# A minibinder against a PD-(D/E)XK endonuclease-like protein

A lysine projects from a target helix, offering both a long, greasy stem and a positive tip. Beside it lie a hydrophobic patch and a strand whose backbone is free to pair. The site belongs to a PD-(D/E)XK endonuclease-like domain-containing protein from a Candidatus Woesearchaeota archaeon.

Target sequence, possibly one domain of the protein: MVGQQSEARLVNRWLAKFHRTDPQWTRVRLGQVANHKEAKMYSVILRWADAVFLHDGKIHIVEGKLRPAPGAFGQLELYAELIKVTPEFSQYKSWHVVQILLTPIVDLNMVEQAKKKGILYEVFNDF

Starting minibinder, 63 residues: MAVILRVHGRFTSSEAREIARQFLEASRASGDPEAERWRIVETDDAVEILDERDRLVARISKS

Predicted complex (target, then binder):
Amino acid sequence: MVGQQSEARLVNRWLAKFHRTDPQWTRVRLGQVANHKEAKMYSVILRWADAVFLHDGKIHIVEGKLRPAPGAFGQLELYAELIKVTPEFSQYKSWHVVQILLTPIVDLNMVEQAKKKGILYEVFNDF
Amino acid sequence: MAVILRVHGRFTSSEAREIARQFLEASRASGDPEAERWRIVETDDAVEILDERDRLVARISKS
Repeated sequence: MVGQQSEARLVNRWLAKFHRTDPQWTRVRLGQVANHKEAKMYSVILRWADAVFLHDGKIHIVEGKLRPAPGAFGQLELYAELIKVTPEFSQYKSWHVVQILLTPIVDLNMVEQAKKKGILYEVFNDF
Repeated sequence: MAVILRVHGRFTSSEAREIARQFLEASRASGDPEAERWRIVETDDAVEILDERDRLVARISKS
């Protein structure tokens, strides 16, 4: 199975297995702007992270990819900035942010790039 | 040090050791001075890479 539904299942199954008791949200809108009407008004594009969860006093942002690609790192870097200005998460604005690339594939070139960017490379294939 | 790589899978010990070895070699080749002091430790359910303070750097699960 390919596309957004398979990536959603990857993320949801991983959360259910390893973070079931952690406070969590999926398909999380990030940024100051709440809806498409405001997005047009302020010339922004609405952004959604695949998941956000709280664990060990840190806020974790998850991007699920069936095939890891450099674009995932850009998404995670942007989301780490946007979550700091997202009203729904204002009580956590000073928490350390953990960025996670979640994928079923071990790709050592992408692992090395994640390492350089301080992004956790998480591999899970039971979904 | 924060965990860099976490692999959940049904790997044999041989497969898990190879993934850990390749990751360690790649990290050393990239010029990471801390990677020279990392070590591979095998447990019943995983192959792990630890730093010099015994903190987890990478974990590859075994079946």

All structures and binding outcomes here are computed, not measured.

The binder's first strand pairs with target Tyr121 and Val123. Its first helix lies against target Leu108, Val111 and Glu112, and its loops gather around the lysine, Lys115. Each variant is built from and compared with the reference, the best design so far, which is initially the starting sequence.

## Around the target's charged helix face

What does D32Y do in the loop after the binder's first helix?

It is expected to reduce affinity sharply. Binder Asp32 rests against target Lys115 and forms a salt bridge with it. The variant has no reliable pose, but tyrosine is bulky and neutral, so the missing charge pair is a plausible cause.

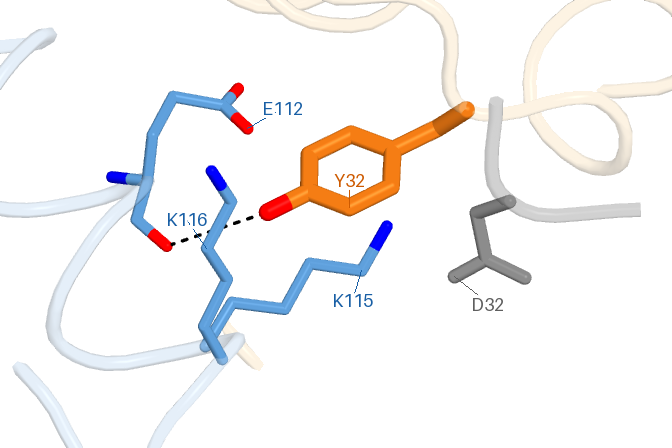
D32Y is shown with the old side chain gray, the new one orange, and target Glu112, Lys115 and Lys116 blue. Here and below, any dashes link polar atoms that lie close in one sampled model; a bond that most other predictions lack is treated as absent in the text.

How does S30P fare in that binder helix?

Predicted affinity is essentially unchanged, and the reference keeps serine. Binder Ser30 touches and hydrogen-bonds to target Glu112, whereas proline only grazes it. Packing also lapses between binder Gln22 and target Leu108, and between binder Asp32 and target Lys115. The serine's hydrogen bond therefore seems dispensable.

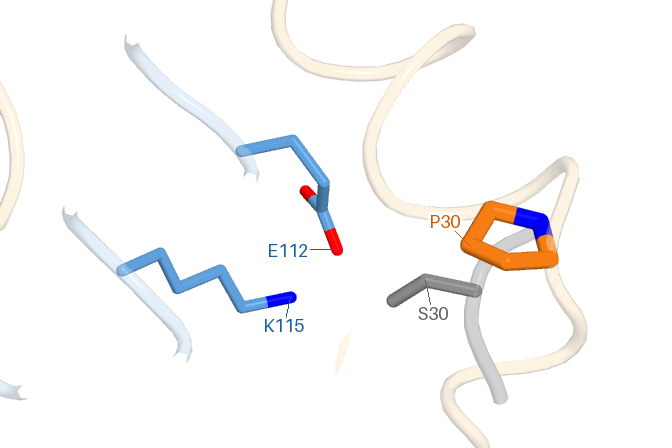
S30P appears with target Glu112 and Lys115.

## The paired strand and the hydrophobic patch

What follows from I4R+H8T, at either end of the binder's pairing segment?

The variant is less likely to bind, by the model. Binder Ile4 leans on target Lys115 and makes a backbone hydrogen bond to Tyr121. Binder His8 nestles among target Phe18, Glu122, Val123 and Phe124, hydrogen-bonding to Glu122 and the Val123 backbone. The new contacts are uncertain: arginine may repel the lysine, threonine may fill too little of the ring's space, or both.

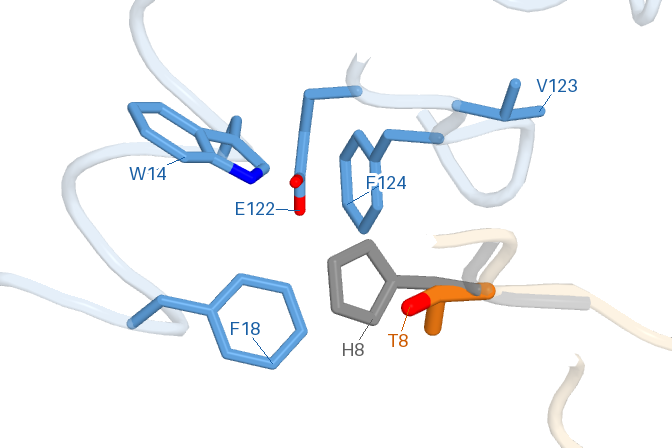
H8T is drawn with target Trp14, Phe18, Glu122, Val123 and Phe124.

Does L5I, a swap of isomers in the binder strand, matter?

Yes, it is expected to reduce affinity. Binder Leu5 sits against target Val111 and Tyr121. Isoleucine is similarly hydrophobic but branches nearer the backbone, which suggests that shape counts here, although no dependable pose confirms it.

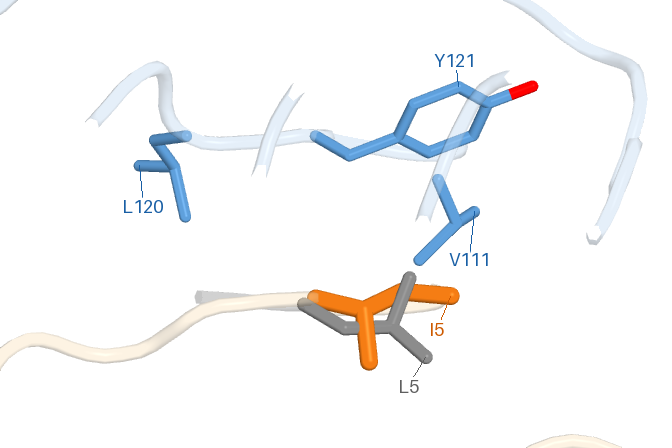
L5I is shown beside target Val111, Leu120 and Tyr121.

What is the effect of Q22T on the binder helix?

By the model, binding becomes less likely. Binder Gln22 lies against target Leu108. The variant cannot be placed with confidence, but a shorter, branched threonine may fall short of the leucine or suit the helix less well.

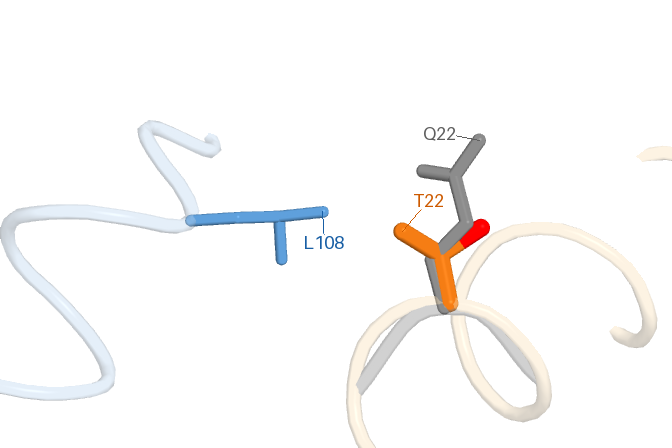
Q22T appears with target Leu108.

How do strand and loop changes combine in V7A+D32Q?

A large drop in affinity is expected. Binder Val7 normally meets target Val106 and Val123, and alanine offers them less hydrophobic surface. Glutamine, meanwhile, removes the charge that pairs with target Lys115. The pose is unresolved, and either loss could be responsible.

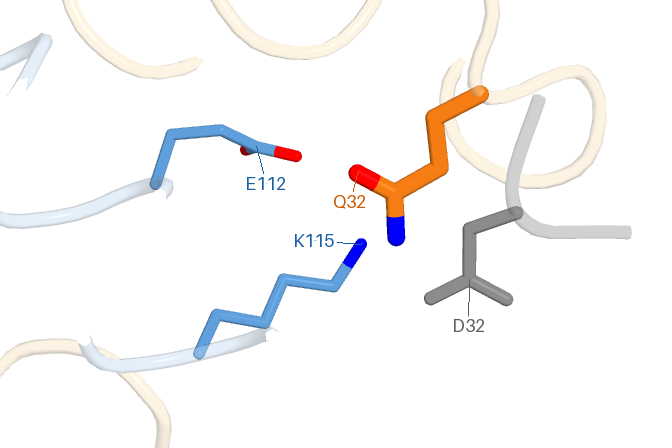
D32Q is drawn with target Glu112 and Lys115.

What about V7F alone?

This variant is far less likely to bind, by the model. Phenylalanine keeps the position hydrophobic, but its ring may be too large for the space beside target Val106 and Val123. Without a trustworthy pose, that crowding remains an inference.

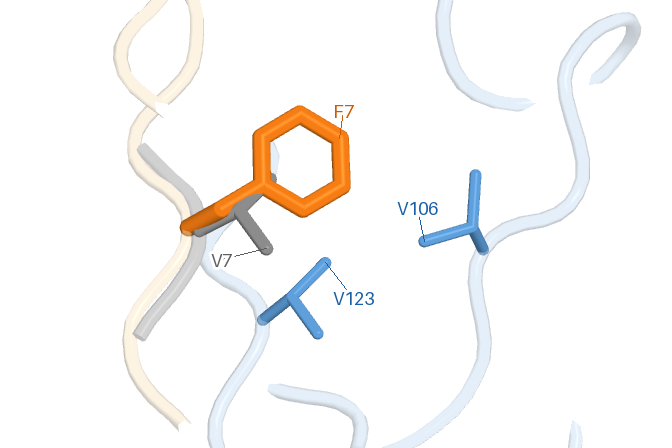
V7F is shown with target Val106 and Val123.

Where does V7D+A26F, spanning strand and helix, lead?

It is expected to reduce affinity greatly, and it leaves the binding geometry uncertain. Aspartate would bring a charge to the target's valines, probably at a cost in lost hydration. Binder Ala26 only brushes target Glu112, and phenylalanine adds considerable bulk there, but its separate effect is unknown.

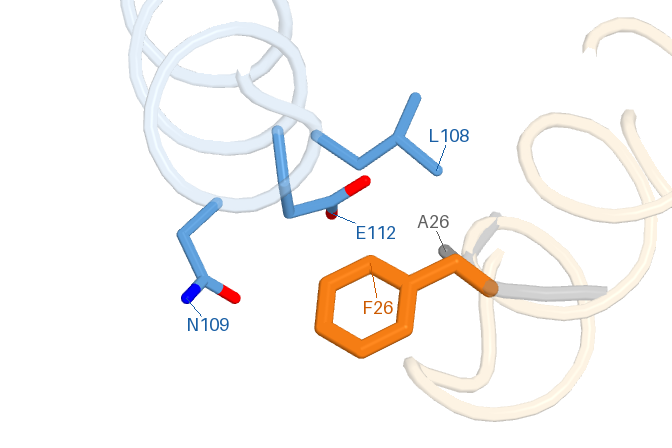
A26F is shown with target Leu108, Asn109 and Glu112, with the variant laid onto the reference's pose.

How does the binder helix take F23Y?

The model makes binding less likely. Binder Phe23 contacts target Val111, and tyrosine would add a hydroxyl to this nonpolar spot. That group may lack a hydrogen-bond partner, though its position is not reliably predicted.

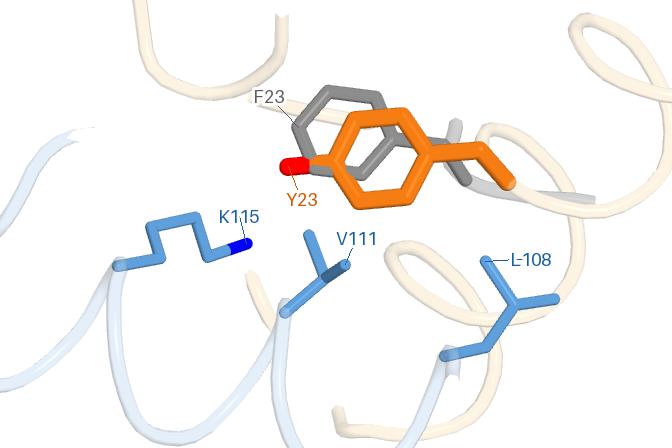
F23Y appears among target Leu108, Val111 and Lys115.

## The flanking loops and the central packing

What happens with V3Y+W38E, in two binder loops?

The pair is expected to reduce affinity. In the reference, binder Val3 touches target Leu120 and binder Trp38 lies against target Lys115. Glutamate could attract the lysine, but it gives up the broad aromatic surface, and tyrosine may fit poorly beside the leucine. No clear pose emerges, and the two effects cannot be separated.

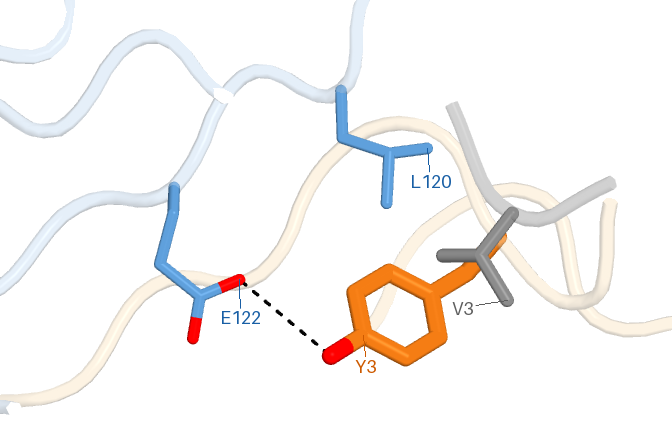
V3Y is drawn with target Leu120 and Glu122.

What does a hydrophobic side chain do on the helix in Q22I?

It leaves the design less likely to bind, by the model. Isoleucine looks a natural partner for target Leu108, yet the variant has no settled placement. Like threonine, it branches close to the backbone, so both results may reflect a preference for glutamine's flexible reach.

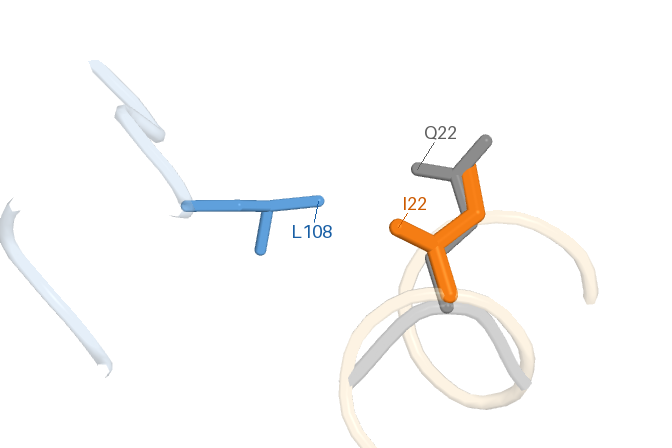
Q22I is shown beside target Leu108.

How does I4L+L5E play out where the binder strand begins?

Expected affinity falls steeply. Leucine keeps the residue beside target Lys115 hydrophobic, whereas glutamate would put a charge against target Val111 and Tyr121. The glutamate seems the likelier cause, but it is not tested alone and the new contacts are unknown.

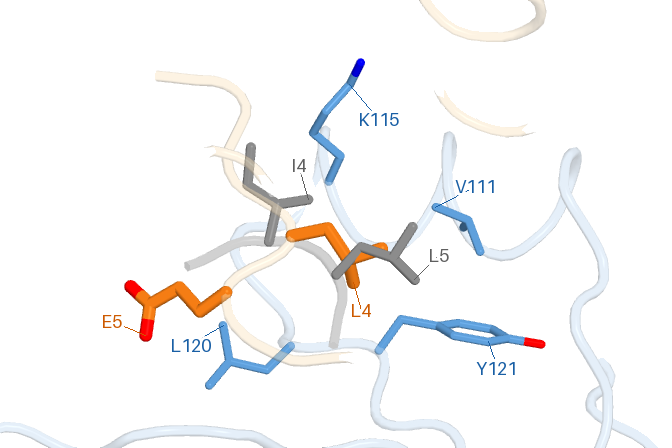
I4L+L5E appears with target Val111, Lys115, Leu120 and Tyr121.

What comes of the two helix changes in F23Y+S27T?

They are expected to reduce affinity, as F23Y is on its own. Binder Ser27 makes only glancing contact with target Glu112 and Lys115. The variant's pose is doubtful, but threonine evidently does not make up for the tyrosine near target Val111.

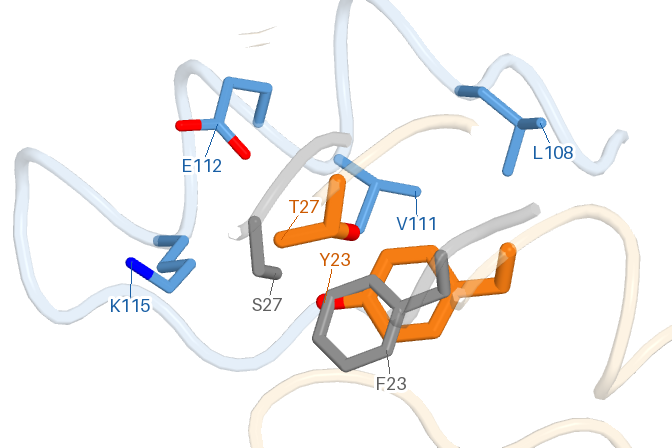
F23Y+S27T is drawn with target Leu108, Val111, Glu112 and Lys115.

## The binder's N-terminal segment and neighbouring helix

What does R6N do in the middle of the binder strand?

It is expected to enhance affinity, and the variant becomes the reference. Binder Arg6 forms a salt bridge with target Glu122. Asparagine replaces this with a hydrogen bond, still rests against the glutamate, and keeps the backbone bonds to target Tyr121 and Val123. A shorter side chain may lose less freedom on binding, though the contacts alone do not explain the gain.

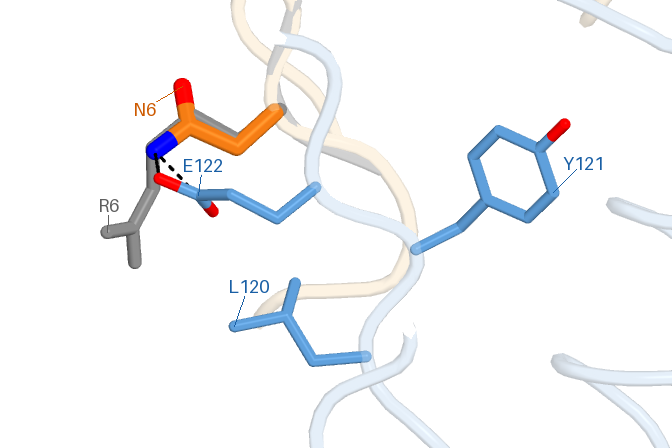
R6N is shown with target Leu120, Tyr121 and Glu122.

With binder Asn6 in place, how does I4A fare?

The variant is more likely to bind, by the model, and the change is carried forward. Alanine retains both the contact with target Lys115 and the backbone bond to Tyr121. Binder Phe23 now reaches the lysine too, and binder Ser27 hydrogen-bonds to target Glu112, while binder Asp32 loses its packing against the lysine. The smaller residue may let the helix settle differently against the target.

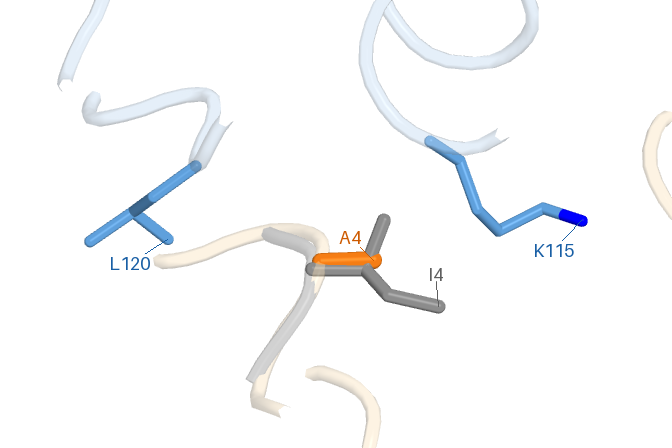
I4A appears beside target Lys115 and Leu120.

What results from V3L+A26V, in the binder's loop and helix?

Together they are expected to enhance affinity, and both join the reference. Binder Leu3 touches target Leu120, as valine does. Binder Ala26 by now sits against target Glu112, and Val26 keeps that contact while reaching target Leu108. Added hydrophobic packing could explain the gain, but neither change can be credited separately.

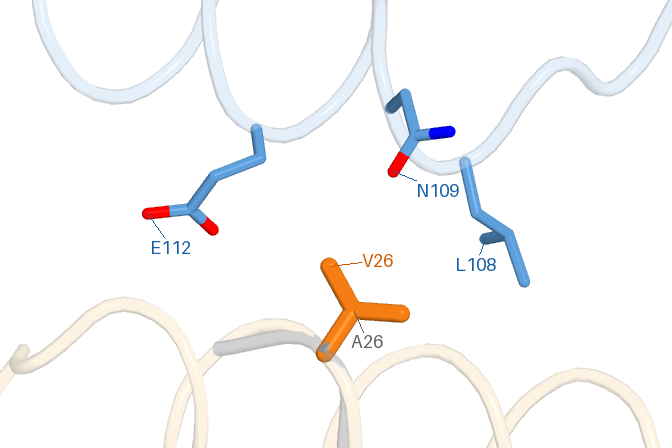
A26V is drawn with target Leu108, Asn109 and Glu112.

How does the start of the strand respond to A4R+L5H?

By the model, binding is much less likely, so the reference stands. Arginine would bring positive charge near target Lys115, and histidine would set a polar ring where leucine meets target Val111 and Tyr121. Either could hurt, and there is no convincing pose to distinguish them.

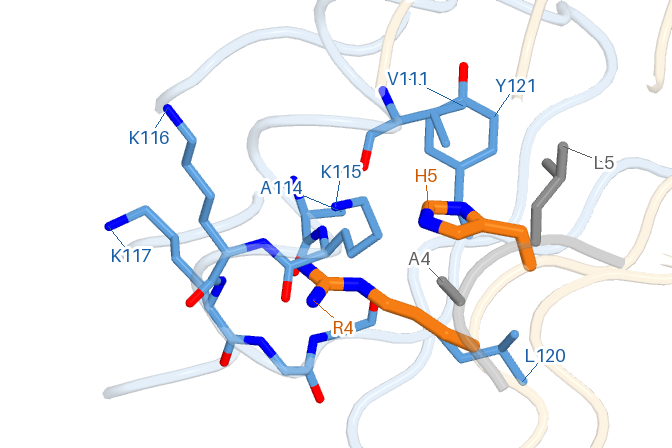
A4R+L5H is laid onto the reference's pose, with target Val111 and the stretch from Ala114 to Tyr121.

## The whole interface

The best design carries V3L+I4A+R6N+A26V and is far more likely to bind than the starting design, by the model. Its interface is confidently predicted.

Final sequence: MALALNVHGRFTSSEAREIARQFLEVSRASGDPEAERWRIVETDDAVEILDERDRLVARISKS

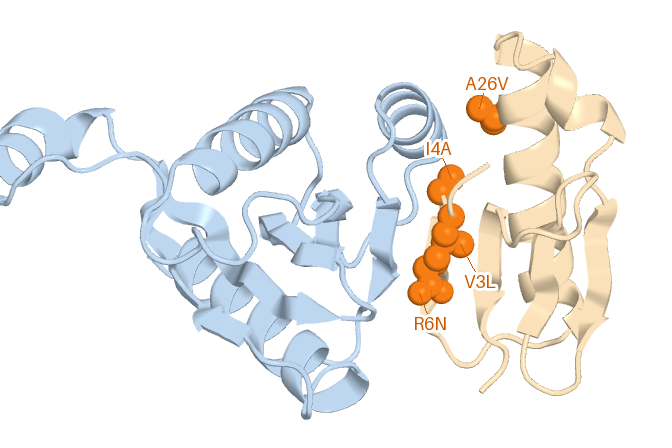
The final complex shows the target in pale blue and the binder in pale orange, with side chains that differ from the start as orange spheres.

The predictions favor a binder whose backbone at positions 4, 6 and 8 pairs with target Tyr121 and Val123. Along that segment, they prefer a small alanine at 4, leucine at 5, a short polar asparagine at 6 and a compact valine at 7. Binder His8 spans the target's phenylalanines and Glu122, although it is never changed alone.

On the binder helix, they favor flexible Gln22 against target Leu108 and nonpolar Phe23 against target Val111, while position 30 appears more tolerant. The modestly larger hydrophobic residues Leu3 and Val26 are favored as a pair. Target Lys115 is best met by the negative charge of binder Asp32, probably helped by the aromatic face of binder Trp38.

The changes to avoid, by these predictions, are branching near the backbone at binder positions 5 and 22, a large ring at 7, a hydroxyl on the ring at 23, and loss of the acid at 32. Combined changes also argue, less directly, against arginine at 4 and polar or charged side chains at 5 and 7.